Stepwise changes to a nanobody against an actinomycete deaminase

The target was a deaminase from Actinomycetes, possibly a single domain of it: MRKVVVSQILSLDGRITGPGGDVMVMPFDDGFSDNNAELLRGAGTVLLGRTTFEGFRDYWPDVRDDPDQPELEREISRLNWAVDKVVVSDTLTAEDTEPWSATTRVVPRVQAHEVVRSLREEEGGDVVVFGSHVLWNDLLSHGLVDELHLLFGPGVVGTDGIPAFEDAAPARFRLLDVHRWEGSDLVRLRYAVHPA

The starting nanobody, numbered sequentially along its chain, was: QVQLVESGGGLVQPGGSLRLSCAASGFTSAIYGMAWFRQAPGKEREGVSWLWIIYGRATYVDSVKDRFTISRHNANNTVYLQMNMLKPEDTAIYYCAAMVTFGKIEDESKYDYWGQGTQVTVSS

Backbone model:
Amino acid sequence: MRKVVVSQILSLDGRITGPGGDVMVMPFDDGFSDNNAELLRGAGTVLLGRTTFEGFRDYWPDVRDDPDQPELEREISRLNWAVDKVVVSDTLTAEDTEPWSATTRVVPRVQAHEVVRSLREEEGGDVVVFGSHVLWNDLLSHGLVDELHLLFGPGVVGTDGIPAFEDAAPARFRLLDVHRWEGSDLVRLRYAVHPA
Amino acid sequence: QVQLVESGGGLVQPGGSLRLSCAASGFTSAIYGMAWFRQAPGKEREGVSWLWIIYGRATYVDSVKDRFTISRHNANNTVYLQMNMLKPEDTAIYYCAAMVTFGKIEDESKYDYWGQGTQVTVSS
Repeated sequence: MRKVVVSQILSLDGRITGPGGDVMVMPFDDGFSDNNAELLRGAGTVLLGRTTFEGFRDYWPDVRDDPDQPELEREISRLNWAVDKVVVSDTLTAEDTEPWSATTRVVPRVQAHEVVRSLREEEGGDVVVFGSHVLWNDLLSHGLVDELHLLFGPGVVGTDGIPAFEDAAPARFRLLDVHRWEGSDLVRLRYAVHPA
Repeated sequence: QVQLVESGGGLVQPGGSLRLSCAASGFTSAIYGMAWFRQAPGKEREGVSWLWIIYGRATYVDSVKDRFTISRHNANNTVYLQMNMLKPEDTAIYYCAAMVTFGKIEDESKYDYWGQGTQVTVSS
């Protein structure tokens, strides 16, 4: 059984962006990169919404071979090249997945839950969702998320930011772990979604 | 209302420095990239420096590499261009631009919003 693990960076007050879409209220620092690398090393599949996939596609491919980038960043790029990717979209074409078309499949929204259920029943590394908050909120509301990894940055955005949790019913989760990185203001909280 | 407001231009001697700022406000979607472009008299506008906002990674046109540094304010969507060792050929109007639609960072056609520009003149 493969776990479905969500990784989401957010502000202290639970926002994924600031007013005007400002993502720099979150510290995308070495702790963030360490967390991403850790998850990618254990991932059998990366599951993304269209917007997050497009961001990864337009940034990460060229990092692999950039000698000016730190080794950790180049490793993250190599892992992104290698990992199987599933992108939930009704509009993305196979050509739109270049240069990663060999490892990427696009599934329509109506098939997303069944694809995730099928992946959970397989052997292999985890199904990891990076960001894609609309996608992971939908999966969560249908019992398809096993762990939430919440990376809290040190800022308060306020009510004009986009909330990390949308349309959520009241719920309680079980804390599995707390982690911080030296030199980083990020705190990672790992929660099990299904209490024991 | 979306606005990009540049400041910090002016007259400087060769070898001098200037710091440009670009303050972004009124955006209702994420800003994925910000960049500085410049247009010298009688020339076409050209890219100078680019910043992936999420990753904090910068790139530069070869003619300004190691002299210019693009950076971002920690708390908002304000970017700076620190221009050191200025040369007469750096004389131009400098424009700030913002990308809200994913694309290659250096592709000028992907920049949806533009500032009014600030004049930089390098002259003895």

Every structure and binding effect described here was predicted by computation, and none was measured.

Step 1. When Trp52Gln was applied to the binder, predicted binding went down sharply. In the parent sequence, this CDR2 tryptophan lay against the target's Tyr59, whereas the variant could not be placed on the target with confidence. Glutamine is smaller and more polar, and probably could not replace the broad ring surface. The change was dropped.

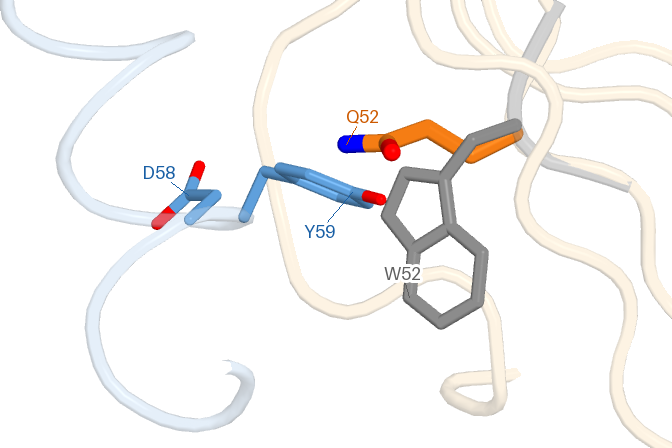
Trp52Gln laid onto the parent's pose near target Asp58 and Tyr59, with the old side chain gray, the new one orange and target residues blue. Throughout, dashed lines are the polar contacts of just the one model drawn; some don't hold up in repeat predictions, and the text doesn't count them.

Step 2. Phe27His, in CDR1, seemed highly unfavorable to modelled binding. The phenylalanine had only grazed the target's Gly20, yet histidine left no reliable pose. So slight a contact did not explain the loss, although Phe27 may have supported the shape of its own loop. It stayed.

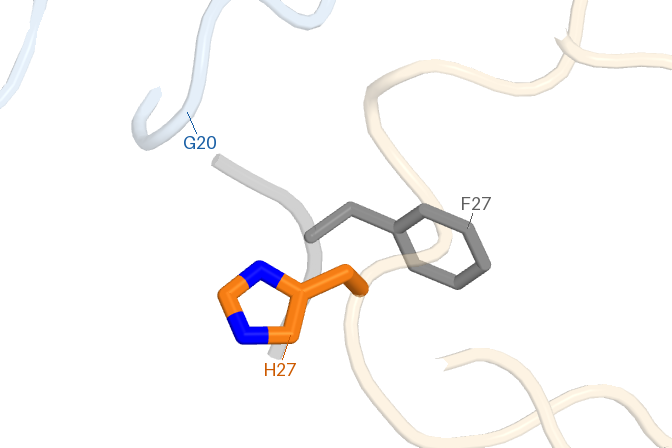
Phe27His beside target Gly20.

Step 3. After Gly103Asn, computed binding was greatly reduced. This CDR3 glycine had hydrogen-bonded through its backbone to the target's Asp58, and with asparagine the binding mode became uncertain. Glycine permits close approaches and backbone angles that other residues find costly, which may have mattered here. Gly103 was kept.

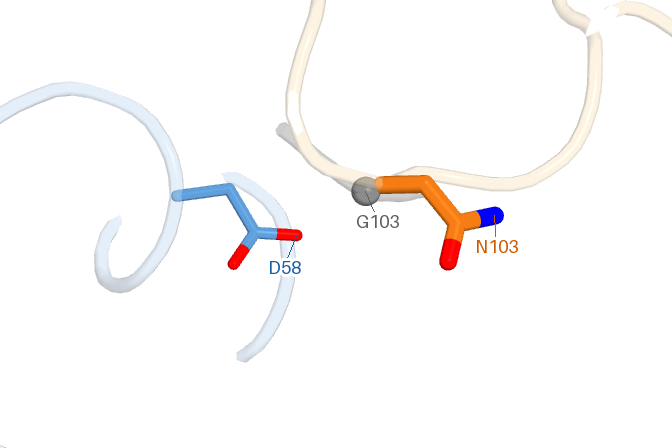
Gly103Asn superimposed on the parent's pose near target Asp58.

Step 4. The variant carrying Arg57Tyr and Phe102Tyr was predicted to bind far more weakly than the parent sequence. The binder's Arg57, in CDR2, had rested on target Tyr59 and formed a salt bridge with Asp66. Phe102, in CDR3, had covered target Thr51, Glu54 and Gly55. The pair removed a positive charge and added a hydroxyl to a contacting ring, and no dependable pose emerged. Neither change could be blamed alone, and both were discarded.

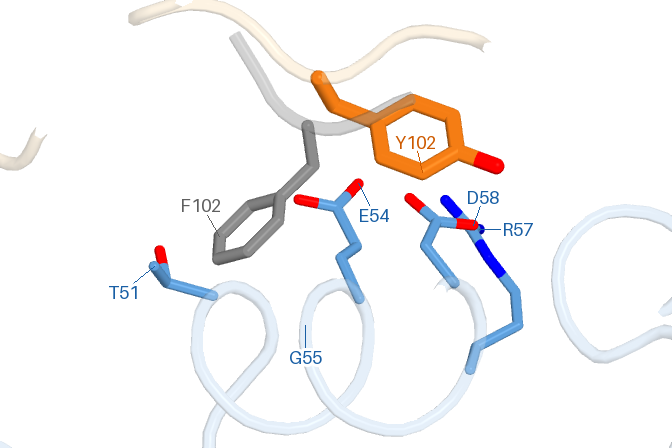
Phe102Tyr overlaid on the parent's pose near target Thr51, Glu54 and Gly55.

Step 5. With Ile53Leu and Met99Lys applied, predicted binding went up. In CDR2, leucine leaned on the target's Met24 just as isoleucine had, while position 99 in CDR3 made no lasting target contact before or after. Elsewhere, the binder's Trp52 gained a contact with target Asp58. The loops may have settled a little differently, but the credit could not be divided. This variant became the parent sequence.

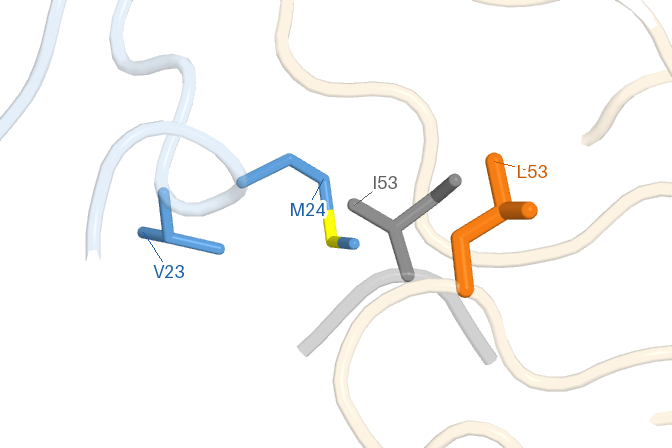
Ile53Leu next to target Val23 and Met24.

Step 6. Together, Ile54Val and Tyr55Asp appeared very unfavorable to computed binding. These CDR2 residues had covered a hydrophobic patch of the target, Ile54 against Val23 and Phe28, and Tyr55 against Tyr59 and Trp60. The variant had no convincing pose. Valine shortened one side chain and aspartate put a charge where a ring had been, so either could have spoiled the fit. Neither was retained.

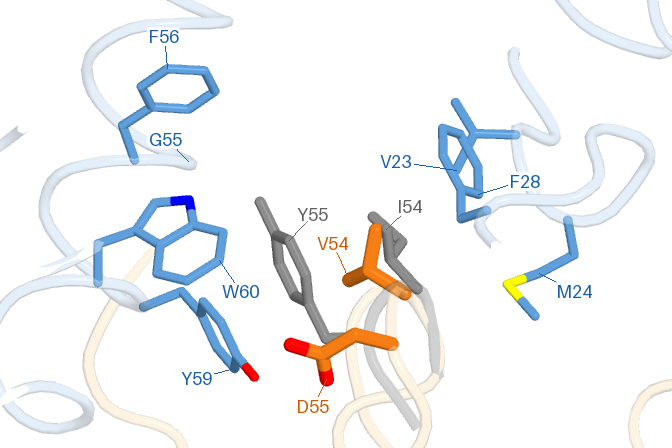
Ile54Val and Tyr55Asp laid onto the parent's pose among target Val23, Phe28, Tyr59 and Trp60.

Step 7. Following Arg57His, predicted binding was reduced. Histidine preserved the arginine's contacts with target Tyr59 and Gln69 and added a hydrogen bond to Gln69, but the salt bridge to Asp66 disappeared. A new bridge between binder Lys104 and target Asp62 evidently did not compensate. This suggested that the acidic surface preferred arginine's reach and charge to a shorter, mostly neutral ring, and Arg57 remained.

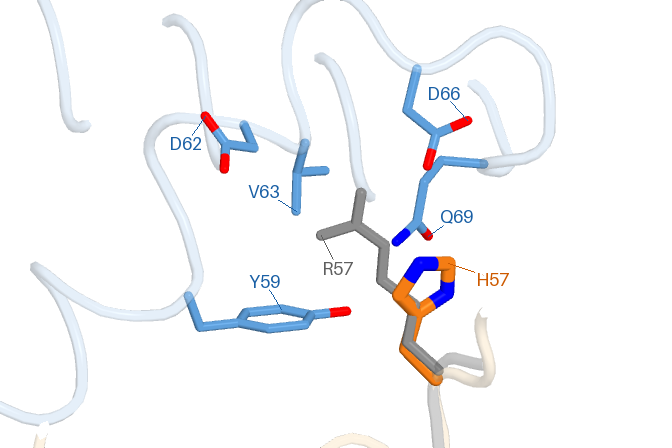
Arg57His near target Tyr59, Asp62, Asp66 and Gln69.

Step 8. The Leu53Trp and Val100Thr variant bound more strongly than the parent sequence in the prediction. Leucine had touched target Met24, whereas the tryptophan had no consistent target contact in this model. Position 100, in CDR3, had none with either side chain. The contacts therefore did not account for the gain, and both changes were carried forward.

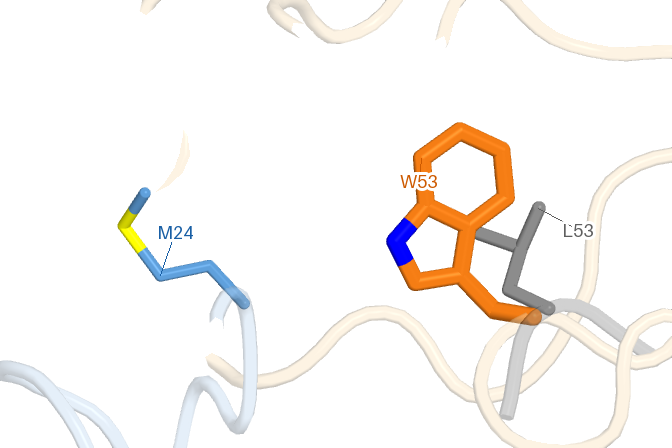
Leu53Trp near target Met24.

Step 9. When Arg57Tyr and Gly103Asp were introduced, modelled binding fell steeply. By now the binder's Arg57 lay along target Tyr59, Val63 and Gln69 and formed salt bridges with both Asp62 and Asp66. Tyrosine could not form those bridges, and aspartate brought a negative charge to the position that had hydrogen-bonded to target Asp58. Either might explain why no trustworthy pose was found. The pair was set aside.

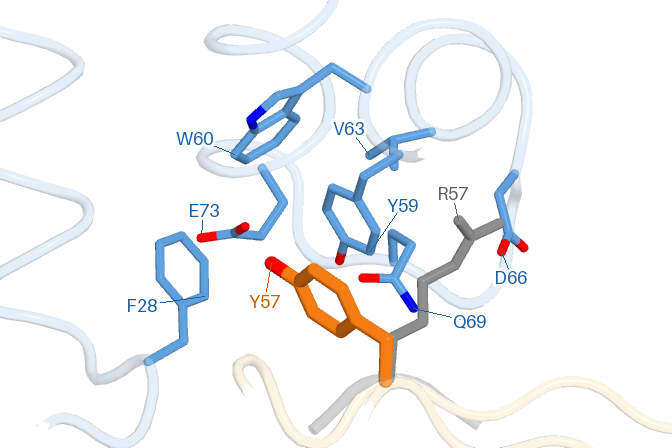
Arg57Tyr superimposed on the parent's pose near target Tyr59, Val63, Asp66 and Gln69.

Step 10. Ala30Thr, placed in CDR1 of the parent sequence, seemed favorable to predicted binding. Alanine had shared a backbone-to-backbone hydrogen bond with target Gly20, and threonine instead bonded to the backbone of Gly21. A small hydroxyl-bearing side chain plausibly suited this glycine loop, whose main chain is easy to reach. The gain came despite the loss of a salt bridge between binder Lys65 and target Asp68, and Thr30 joined the parent sequence.

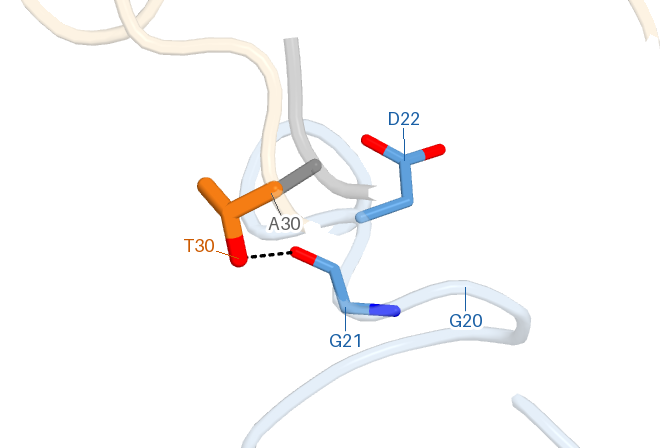
Ala30Thr beside target Gly20, Gly21 and Asp22.

Step 11. After Ile54Asp and Tyr55Leu, computed binding was much reduced. The isoleucine facing target Val23 and Phe28 became a carboxylate, and the ring facing Tyr59 and Trp60 became a smaller aliphatic group. The complex could no longer be modelled reliably. As in step 6, the patch probably needed bulky, uncharged partners, though the two positions were not tested separately. Both changes were rejected.

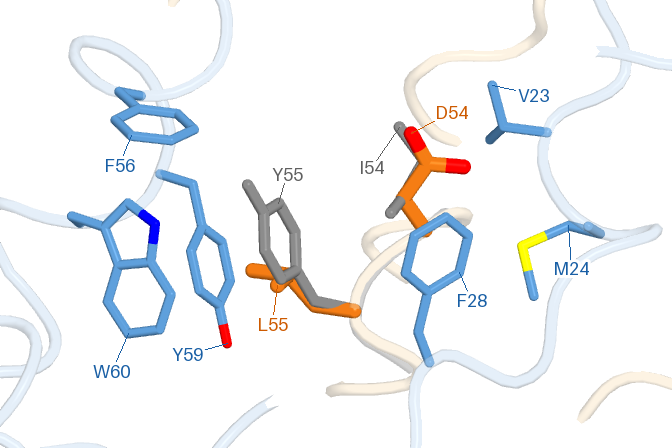
Ile54Asp and Tyr55Leu overlaid on the parent's pose among target Val23, Phe28, Tyr59 and Trp60.

Step 12. For the Trp52Ser variant, expected binding was far weaker than that of the parent sequence. Tryptophan had spanned target Asp58 and Tyr59, and serine gave no settled pose. Two smaller polar replacements had now fared alike, which pointed to a need for the large ring. Trp52 stayed.

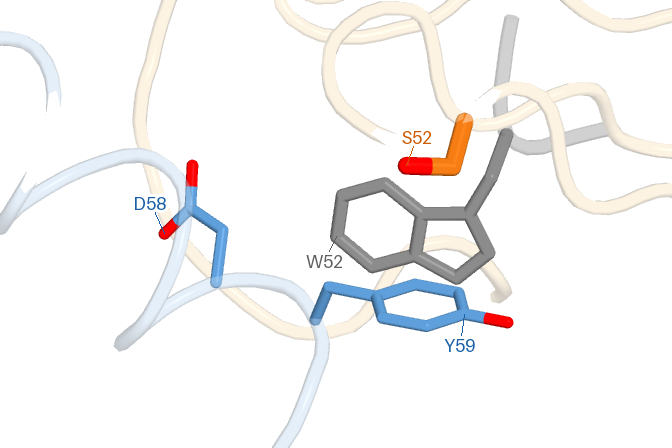
Trp52Ser near target Asp58 and Tyr59.

Step 13. With Gly103Lys applied, predicted binding went down heavily. Lysine might in principle have paired with target Asp58, the glycine's hydrogen-bond partner, but the variant's placement was unresolved. Neutral and positive replacements had each been costly on their own, suggesting a problem of space or loop shape more than charge. The glycine was retained.

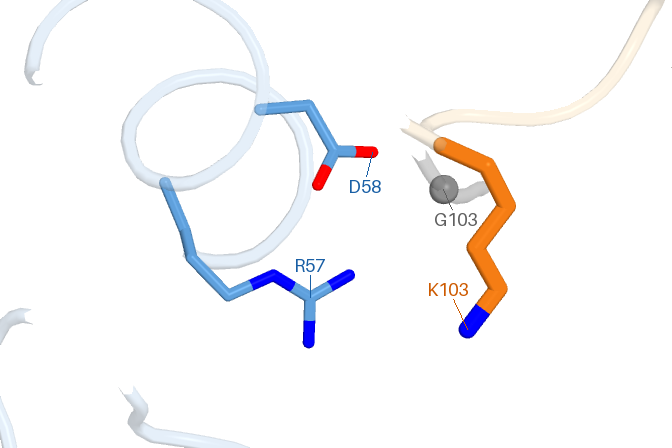
Gly103Lys near target Arg57 and Asp58.

Step 14. The combination of Tyr32Phe and Gly103Lys also appeared strongly unfavorable to modelled binding. In CDR1, Tyr32 had just brushed target Thr51, and phenylalanine held no regular contact. This time a pose was obtained, with Lys103 keeping the backbone hydrogen bond to target Asp58, but the binder's Phe102 lost its contact with Thr51. That bond alone was thus not enough, and the lysine may have disturbed the seating of its neighbor. Neither change was adopted.

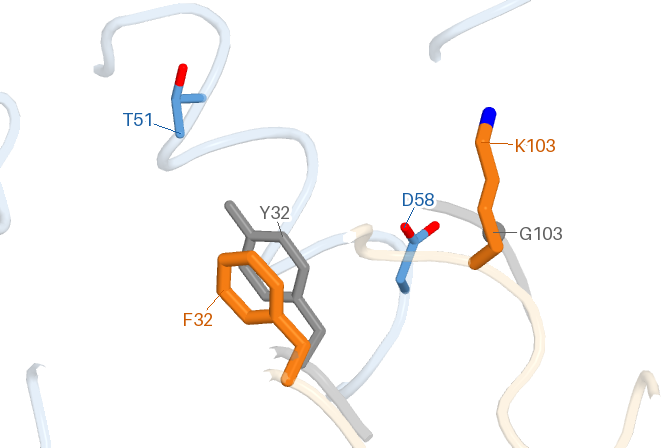
Tyr32Phe and Gly103Lys near target Thr51 and Asp58.

Step 15. Following Ser29Glu and Phe102Tyr, predicted binding was reduced. Ser29, in CDR1, had made a backbone-to-backbone hydrogen bond with target Gly20, which glutamate merely skimmed, and the bond from binder Thr30 to target Gly21 vanished too. Tyr102 still covered target Thr51, Glu54 and Gly55 but no longer Asp58. The salt bridge from binder Lys65 to target Asp68 returned without rescuing the variant. Loosening of CDR1 was a plausible cause, though the tyrosine could have contributed, and the parent sequence stood.

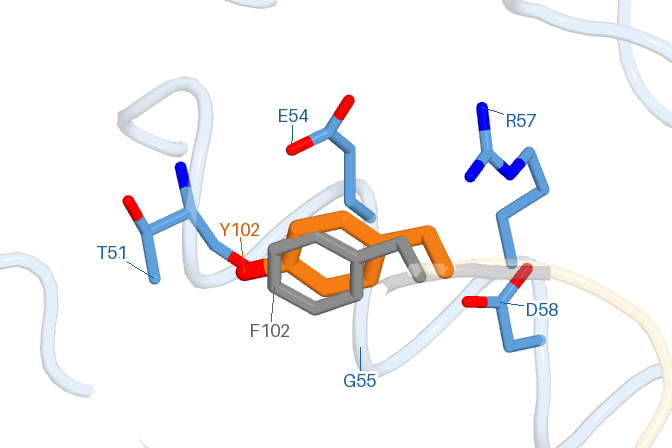
Phe102Tyr near target Thr51, Glu54, Gly55 and Asp58.

The best design overall was the one reached in step 10: QVQLVESGGGLVQPGGSLRLSCAASGFTSTIYGMAWFRQAPGKEREGVSWLWWIYGRATYVDSVKDRFTISRHNANNTVYLQMNMLKPEDTAIYYCAAKTTFGKIEDESKYDYWGQGTQVTVSS

It carried Ala30Thr, Ile53Trp, Met99Lys and Val100Thr, and was predicted to bind far better than the starting nanobody, with moderate confidence in its interface. In this final model, Trp53 did rest on target Met24, as did the framework residue Arg72.

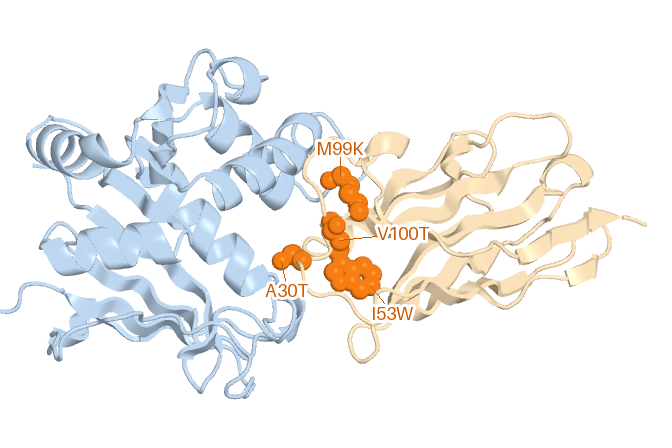
The whole final complex, with the target pale blue, the binder pale orange and the side chains that differ from the start as orange spheres.

For this target, the predictions favored a hydrophobic core in the binder's CDR2: Trp52 on target Asp58 and Tyr59, Ile54 on Val23 and Phe28, and Tyr55 on Tyr59 and Trp60, with more freedom among hydrophobic residues at position 53. Beside that core, they favored the long, positive Arg57 reaching target Asp62 and Asp66. In CDR3, they favored Phe102 against the target helix bearing Thr51 to Asp58, followed by a glycine at 103. In CDR1, they favored keeping Phe27 and having the small, polar Ser29 and Thr30 bond to the backbone of target Gly20 and Gly21. They argued against small polar residues at binder position 52, loss of the charge at 57, added side chains at 103 and, on the evidence of paired changes only, smaller or acidic residues at 54 and 55.